Researcher: How does a small helical binder cover an oily surface while also satisfying the charged and polar groups around it? That is the problem at this site on arabinose 5-phosphate isomerase GutQ, from Pseudomonadota.

The target sequence is MRHGLNWRSGGEMTMSTLTTNRTIRDILLSPTDIPAMSARTLVKEALELMSAKRLGLACVIDDDGKLIGLFTDGDLRRLLLKSQKPISALFADDIITHARTEFTSVDRNMDIEEALKLLQDREIFDLPVLDENGRLEGVIHLHPALKELLVK

The starting minibinder is DRGIRLLVRFIRQAAREPAVYYWEIAEDFLTMLTEMIRERGGSVSEEDLRSAREVARFVERNSEVLARQDDPEAQEQLRLVREALRDLMEAAG

In silico complex, binder last:
Amino acid sequence: MRHGLNWRSGGEMTMSTLTTNRTIRDILLSPTDIPAMSARTLVKEALELMSAKRLGLACVIDDDGKLIGLFTDGDLRRLLLKSQKPISALFADDIITHARTEFTSVDRNMDIEEALKLLQDREIFDLPVLDENGRLEGVIHLHPALKELLVK
Amino acid sequence: DRGIRLLVRFIRQAAREPAVYYWEIAEDFLTMLTEMIRERGGSVSEEDLRSAREVARFVERNSEVLARQDDPEAQEQLRLVREALRDLMEAAG
């Protein structure tokens, strides 16, 4: 039985000569290195964590680690432009109040070029990476993804 | 050239943000764009050279957001961005 998935099946030309398995798993930012937080985190605290981690998204997770909301620098900009509340009041809201519960996510096996196309088409910097149960495995960021594609 | 177009697009995207860490990304991508233009030399189309010059002007204008920040990190990043812009403009003609 021939498996296309068999690592030894291609011999010298399938894996060593072509970088055919360029997936986002090699450039995945782990959950400890990204702004992951609970629904009860304040907007101000979320922004502080985003700044500390130097990433433009907040990943809101439940007690099981499932991603239940996403809030980005772009979402903040849109919130500030639409809101009639003073900034201090917005900062005191729970992050889940303003987080999007409909969001694009990817899995760790996605091709880097495909991931870059999503980032480009959506004009975003980051995508959450989820497992089959919706648990947050990490984030792919535009910067290392583009560097991986263009530089080698 | 797809690589040049991707860099131009993402540089523009990053240079619309006020936070310093987006400008670190923009600066690195400006450097990569310059290197691609230099390596490819005469095979870079005039359309791509024009796009590189246009994004350089866009970045220069928008970098004022860093100049207005009372923050040593932002001022250092602005210096690096300006250096990358000079290199890009030289390479792009």

Modeller: Every structure here is predicted, and every verdict on binding is computed from those structures rather than measured. At the start, binder F10 and F29 lie against target L142 and L146, while binder Y21 and Y22 hydrogen-bond to target D73. Salt bridges reach target R54, E113 and K147.

Researcher: What comes of changing the binder's R to Y at position 2, Q to M at position 13 and Y to R at position 21?

Modeller: Predicted affinity is lower, so the start remains the working design. In helix 1, position 2 loses its salt bridge to target E113, and position 13 its hydrogen bond to the backbone of target I124. In helix 2, R21 pairs with target D73 but leaves target L55 and G56. Any of these losses could matter.

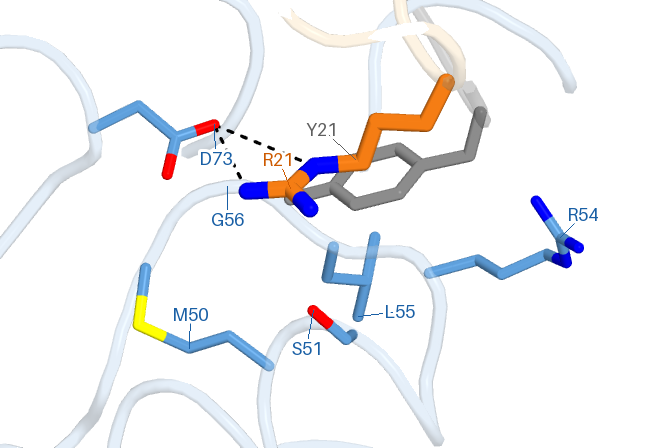
Y to R at position 21 near target R54, L55 and D73, with the old side chain gray, the new one orange and target residues blue. The close-ups each come from a single predicted structure, whose polar contacts are dashed; the text counts only contacts that most of the models share.

Researcher: And E to M at position 17?

Modeller: Predicted affinity is about the same, and the change is not kept. Either side chain at this loop position rests on target F125, which suggests that the charge adds little.

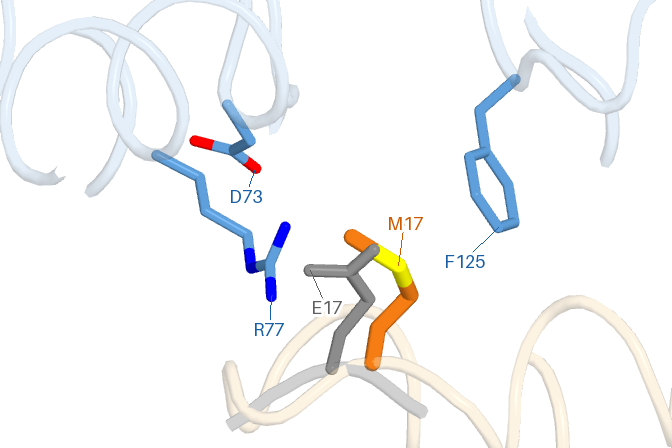
E to M at position 17, with target D73, R77 and F125.

Researcher: What about E to D at position 17, Y to A at position 21 and F to G at position 29?

Modeller: This design has far lower predicted affinity, and no reliable placement on the target. It removes two contacting rings, including the one against target L142, H143 and L146, and glycine may also loosen helix 2. The three effects cannot be separated.

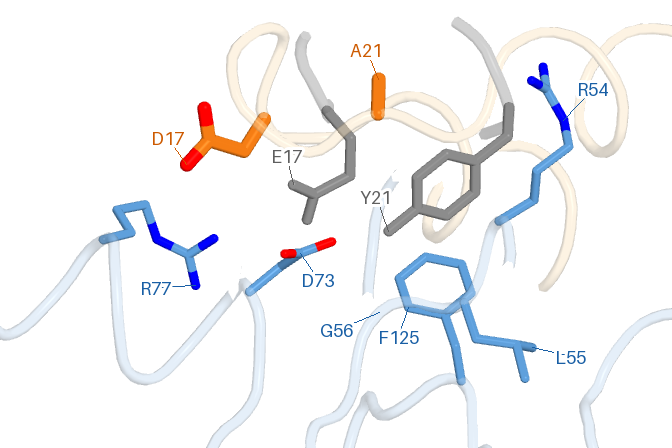
Y to A at position 21 and E to D at position 17, overlaid on the earlier pose near target R54, D73 and F125.

Researcher: Suppose we combine R to Y at position 2, E to Q at position 17 and Y to E at position 21.

Modeller: Predicted affinity comes out lower. Binder Y2 only grazes target E113, and E21 gives up the tyrosine's packing and hydrogen bond for a faint contact with target R54. A carboxylate near target D73 may also be repelled.

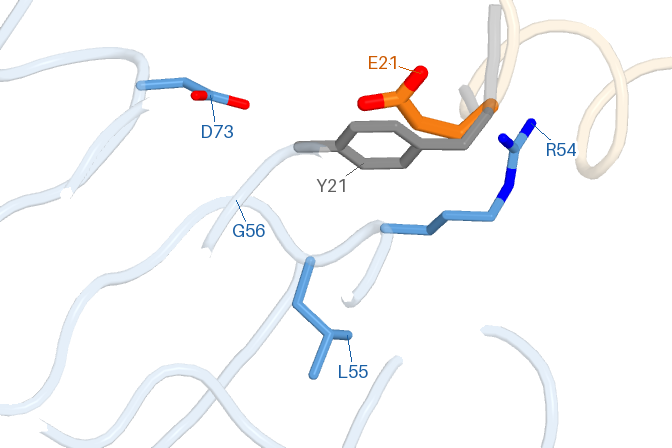
Y to E at position 21, beside target R54, L55, G56 and D73.

Researcher: Does E to A at position 90 matter?

Modeller: Predicted affinity is essentially unchanged, so E90 stays. Neither residue at this helix 4 position makes lasting contact with the target.

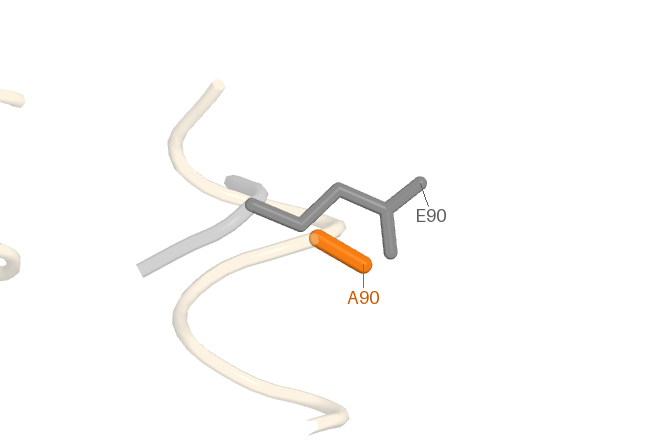
E to A at position 90, with no target residue near enough to draw.

Researcher: How does G to I at position 3 fare?

Modeller: It gives much lower predicted affinity. The helix 1 glycine only brushes target L150, whereas isoleucine lies against target L149 and L150. However, binder L7 loses target L150 and binder F10 loses target L146. The added bulk may disturb packing that is worth more than its own.

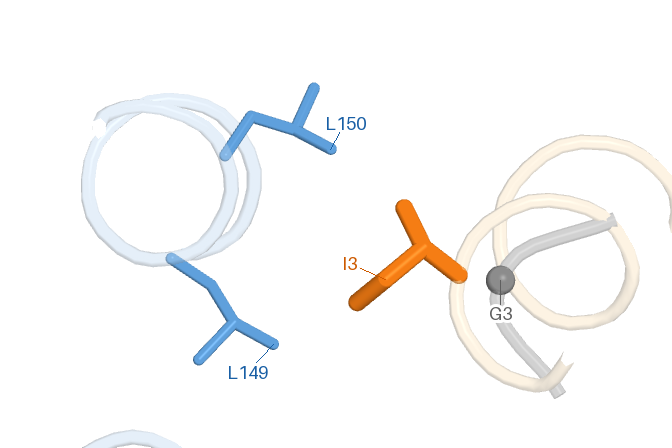
G to I at position 3, next to target L149 and L150.

Researcher: Take R to Y at position 2, A to L at position 14 and Y to W at position 21.

Modeller: Predicted affinity is higher, and all three changes enter the working design. In helix 1, A14 scarcely reaches target F125, but leucine spans target F125 and L142, plausibly filling a hydrophobic gap. Binder Y2 trades a salt bridge for glancing contacts, and W21 lies against target S51 and R54 without the bond to target D73. This design alone cannot assign the credit.

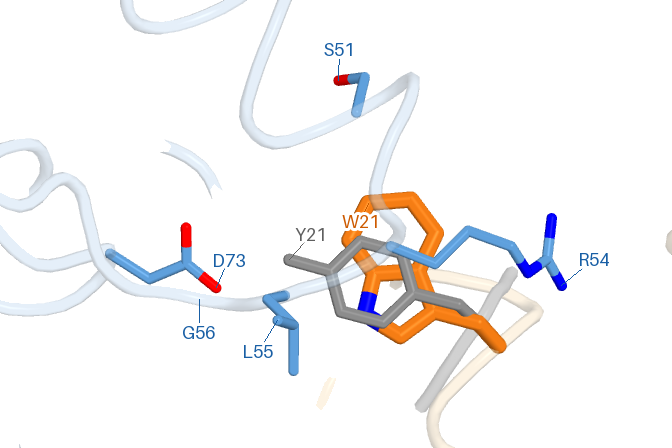
Y to W at position 21, among target S51, R54 and D73.

Researcher: From there, what does F to D at position 10 do?

Modeller: Predicted affinity is far lower, and the bound arrangement becomes uncertain. In the working design, this helix 1 ring nestles among target L116, L119, Q120 and L142. Aspartate would put a short, charged group in a mostly oily spot, probably losing both packing and its own hydration.

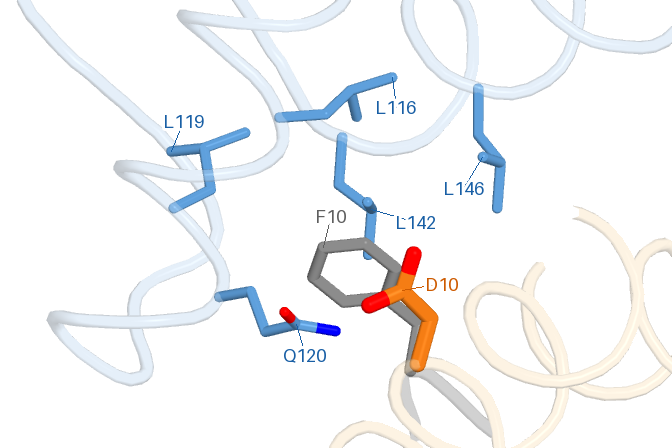
F to D at position 10, overlaid on the earlier pose beside target L116, L119, Q120 and L142.

Researcher: And L to A at position 14?

Modeller: That reversal makes predicted affinity much lower, so L14 stays. Alanine loses target L142 and hardly meets target F125. Binder F10 also loses target L119, and binder Q13 its hydrogen bond to the backbone of target E123. This isolates the leucine's value, and suggests that it helps seat its neighbours too.

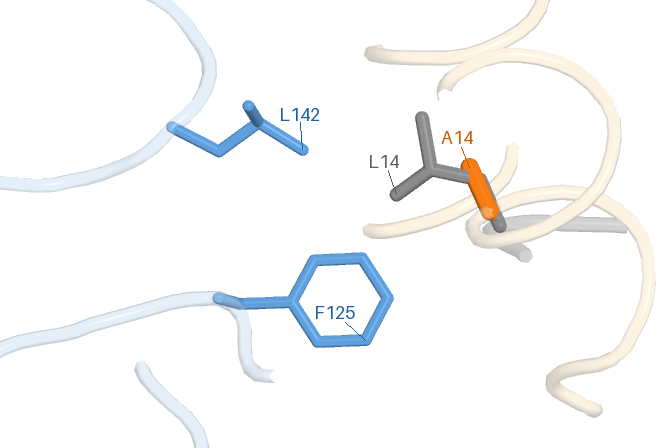
L to A at position 14, with target F125 and L142.

Researcher: What happens with L to W at position 7, L to I at position 14 and D to Q at position 28?

Modeller: The prediction is far lower affinity, with no dependable pose to inspect. In the working design, L7 meets target L146 and L150, while D28 hydrogen-bonds to target H143 and pairs with target K147. Tryptophan may crowd the leucines, isoleucine may fit differently at 14, and glutamine cannot form the salt bridge, but none is tested alone.

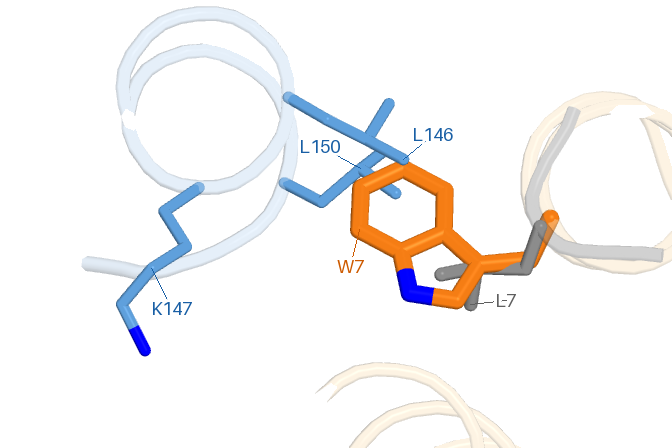
L to W at position 7, overlaid on the earlier pose near target L146, K147 and L150.

Researcher: Within helix 2, how about I to R at position 25, D to N at position 28 and F to Y at position 29?

Modeller: Predicted affinity is again far lower, and the binder cannot be placed with confidence. All three original residues meet target H143, and F29 also covers target L142 and L146. Adding a positive charge and a hydroxyl there, while removing the partner of target K147, plausibly spoils the chemical match.

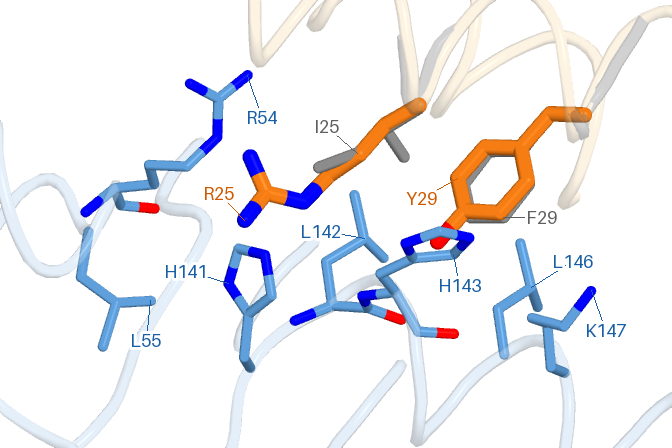
F to Y at position 29 and I to R at position 25, overlaid on the earlier pose by target L142, H143 and L146.

Researcher: Consider G to Y at position 3, W to E at position 21 and M to G at position 32.

Modeller: Predicted affinity is lower than the working design's. Binder Y3 gains packing against target L149 and L150, but E21 loses target S51, and G32 gives up methionine's contacts with target K147, L150 and V151. The binder shifts, bringing its F29 and E35 against target W7, so the result is hard to trace to one change.

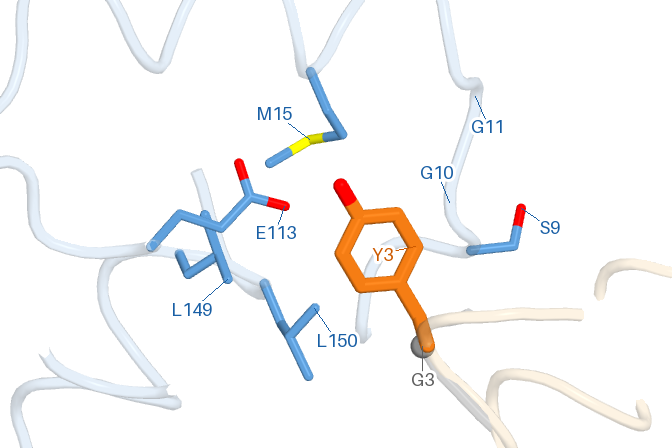
G to Y at position 3, with the old binder overlaid on the new pose near target E113, L149 and L150.

Researcher: What about W to Y at position 21?

Modeller: Predicted affinity is higher, making this the working design. Tyrosine gives up target S51 but keeps R54, regains L55 and G56, and restores the hydrogen bond to D73. Binder Y22 also settles back against that aspartate. A ring tipped with a hydroxyl seems to suit this spot, and the earlier gain apparently comes despite the tryptophan.

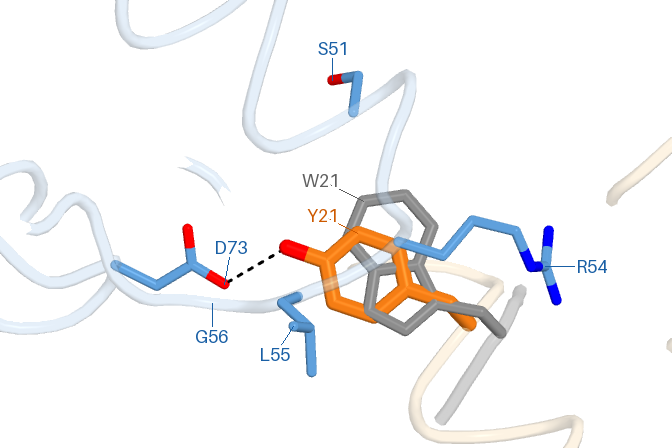
W to Y at position 21, with target S51, R54, L55, G56 and D73.

Researcher: And R to M at position 9, E to F at position 17 and M to Q at position 32?

Modeller: Together they give much lower predicted affinity. Position 9 still meets target Q120, and F17 touches target D73 as well as F125. But Q32 retains only a slight contact with target K147, binder Y2 loses target E113, and binder F10 loses target L116. Lost hydrophobic cover at 32 may contribute, as may a nonpolar ring beside the aspartate.

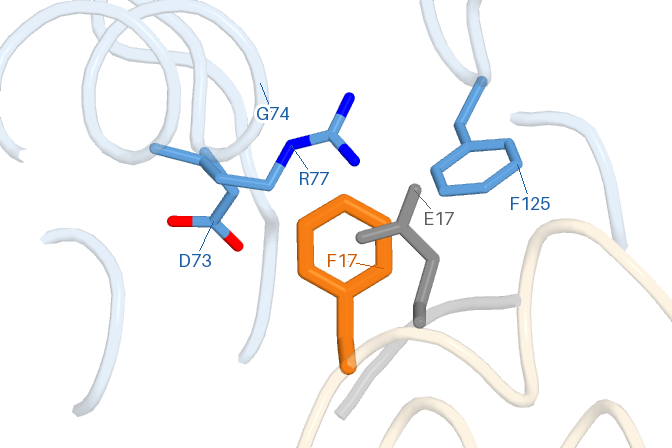
E to F at position 17, near target D73, R77 and F125.

Researcher: How does D to S at position 71 compare?

Modeller: Predicted affinity holds about level, and the working design keeps D71. This loop position has no persistent target contact with either side chain.

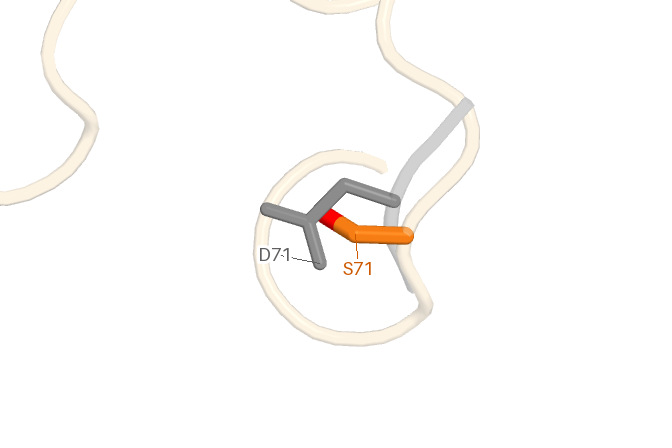
D to S at position 71, with no target residue within drawing range.

Researcher: What of M to F at position 36?

Modeller: There is little difference in predicted affinity, so M36 remains. Neither residue at this helix 2 position steadily engages the target. Some contacts rearrange elsewhere, with binder F10 exchanging target L119 for L146, for example, but to no clear net effect.

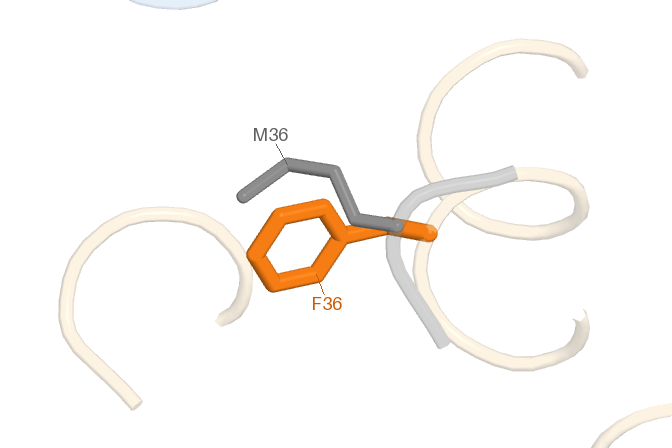
M to F at position 36, with no target residue close enough to show.

Researcher: And E to Q at position 17?

Modeller: Predicted affinity is much the same, and E17 is retained. Glutamine lies against target F125 just as glutamate does, again suggesting that the charge is dispensable.

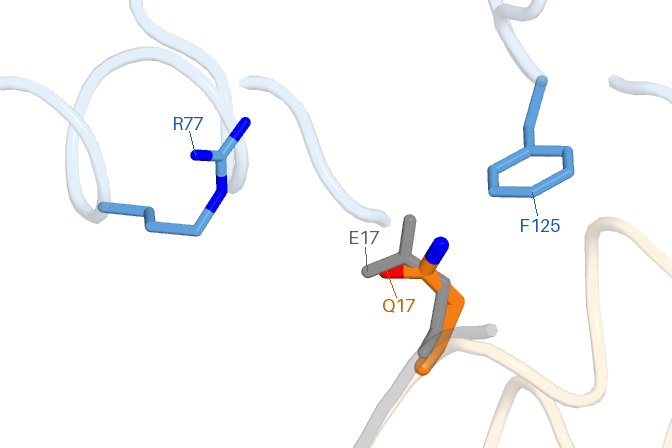
E to Q at position 17, beside target R77 and F125.

Researcher: Which design is best overall?

Modeller: The one with Y21 restored, whose sequence is DYGIRLLVRFIRQLAREPAVYYWEIAEDFLTMLTEMIRERGGSVSEEDLRSAREVARFVERNSEVLARQDDPEAQEQLRLVREALRDLMEAAG

It differs from the start by R to Y at position 2 and A to L at position 14. Its predicted affinity is far higher, and its interface is modelled with confidence. Only L14 has support from an isolated change. Binder Y2 touches and hydrogen-bonds to target E113, but its own contribution is unknown.

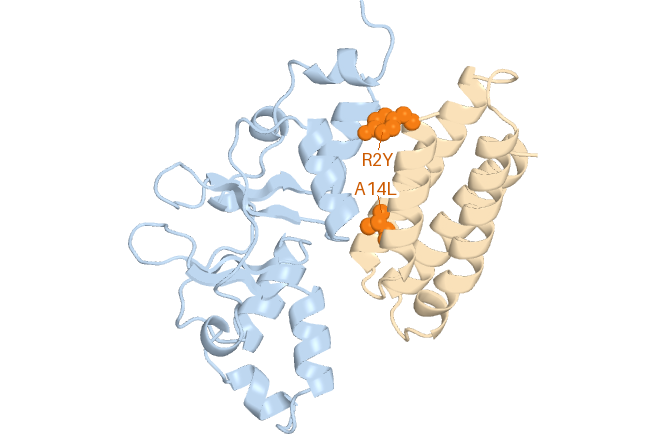
The whole final complex, with the target pale blue, the binder pale orange and the side chains that differ from the start as orange spheres.

Researcher: So what does this target want from a binder?

Modeller: The predictions favor a hydrophobic centre, with the ring of binder F10 among target L116, L119 and L142, and binder L14 reaching target F125 and L142. At binder position 21 they favor tyrosine, which joins Y22 in hydrogen-bonding to target D73. They also support keeping nonpolar L7, I25, F29 and M32 along the target's H143 to L150 helix, and acidic D28 beside target K147, though that evidence comes from combined changes.

Binder position 17 tolerates methionine or glutamine, and the changes tried at 36, 71 and 90 make little difference. The predictions argue against bulk at position 3, charge at 10, a smaller side chain at 14 and replacing the tyrosine at 21.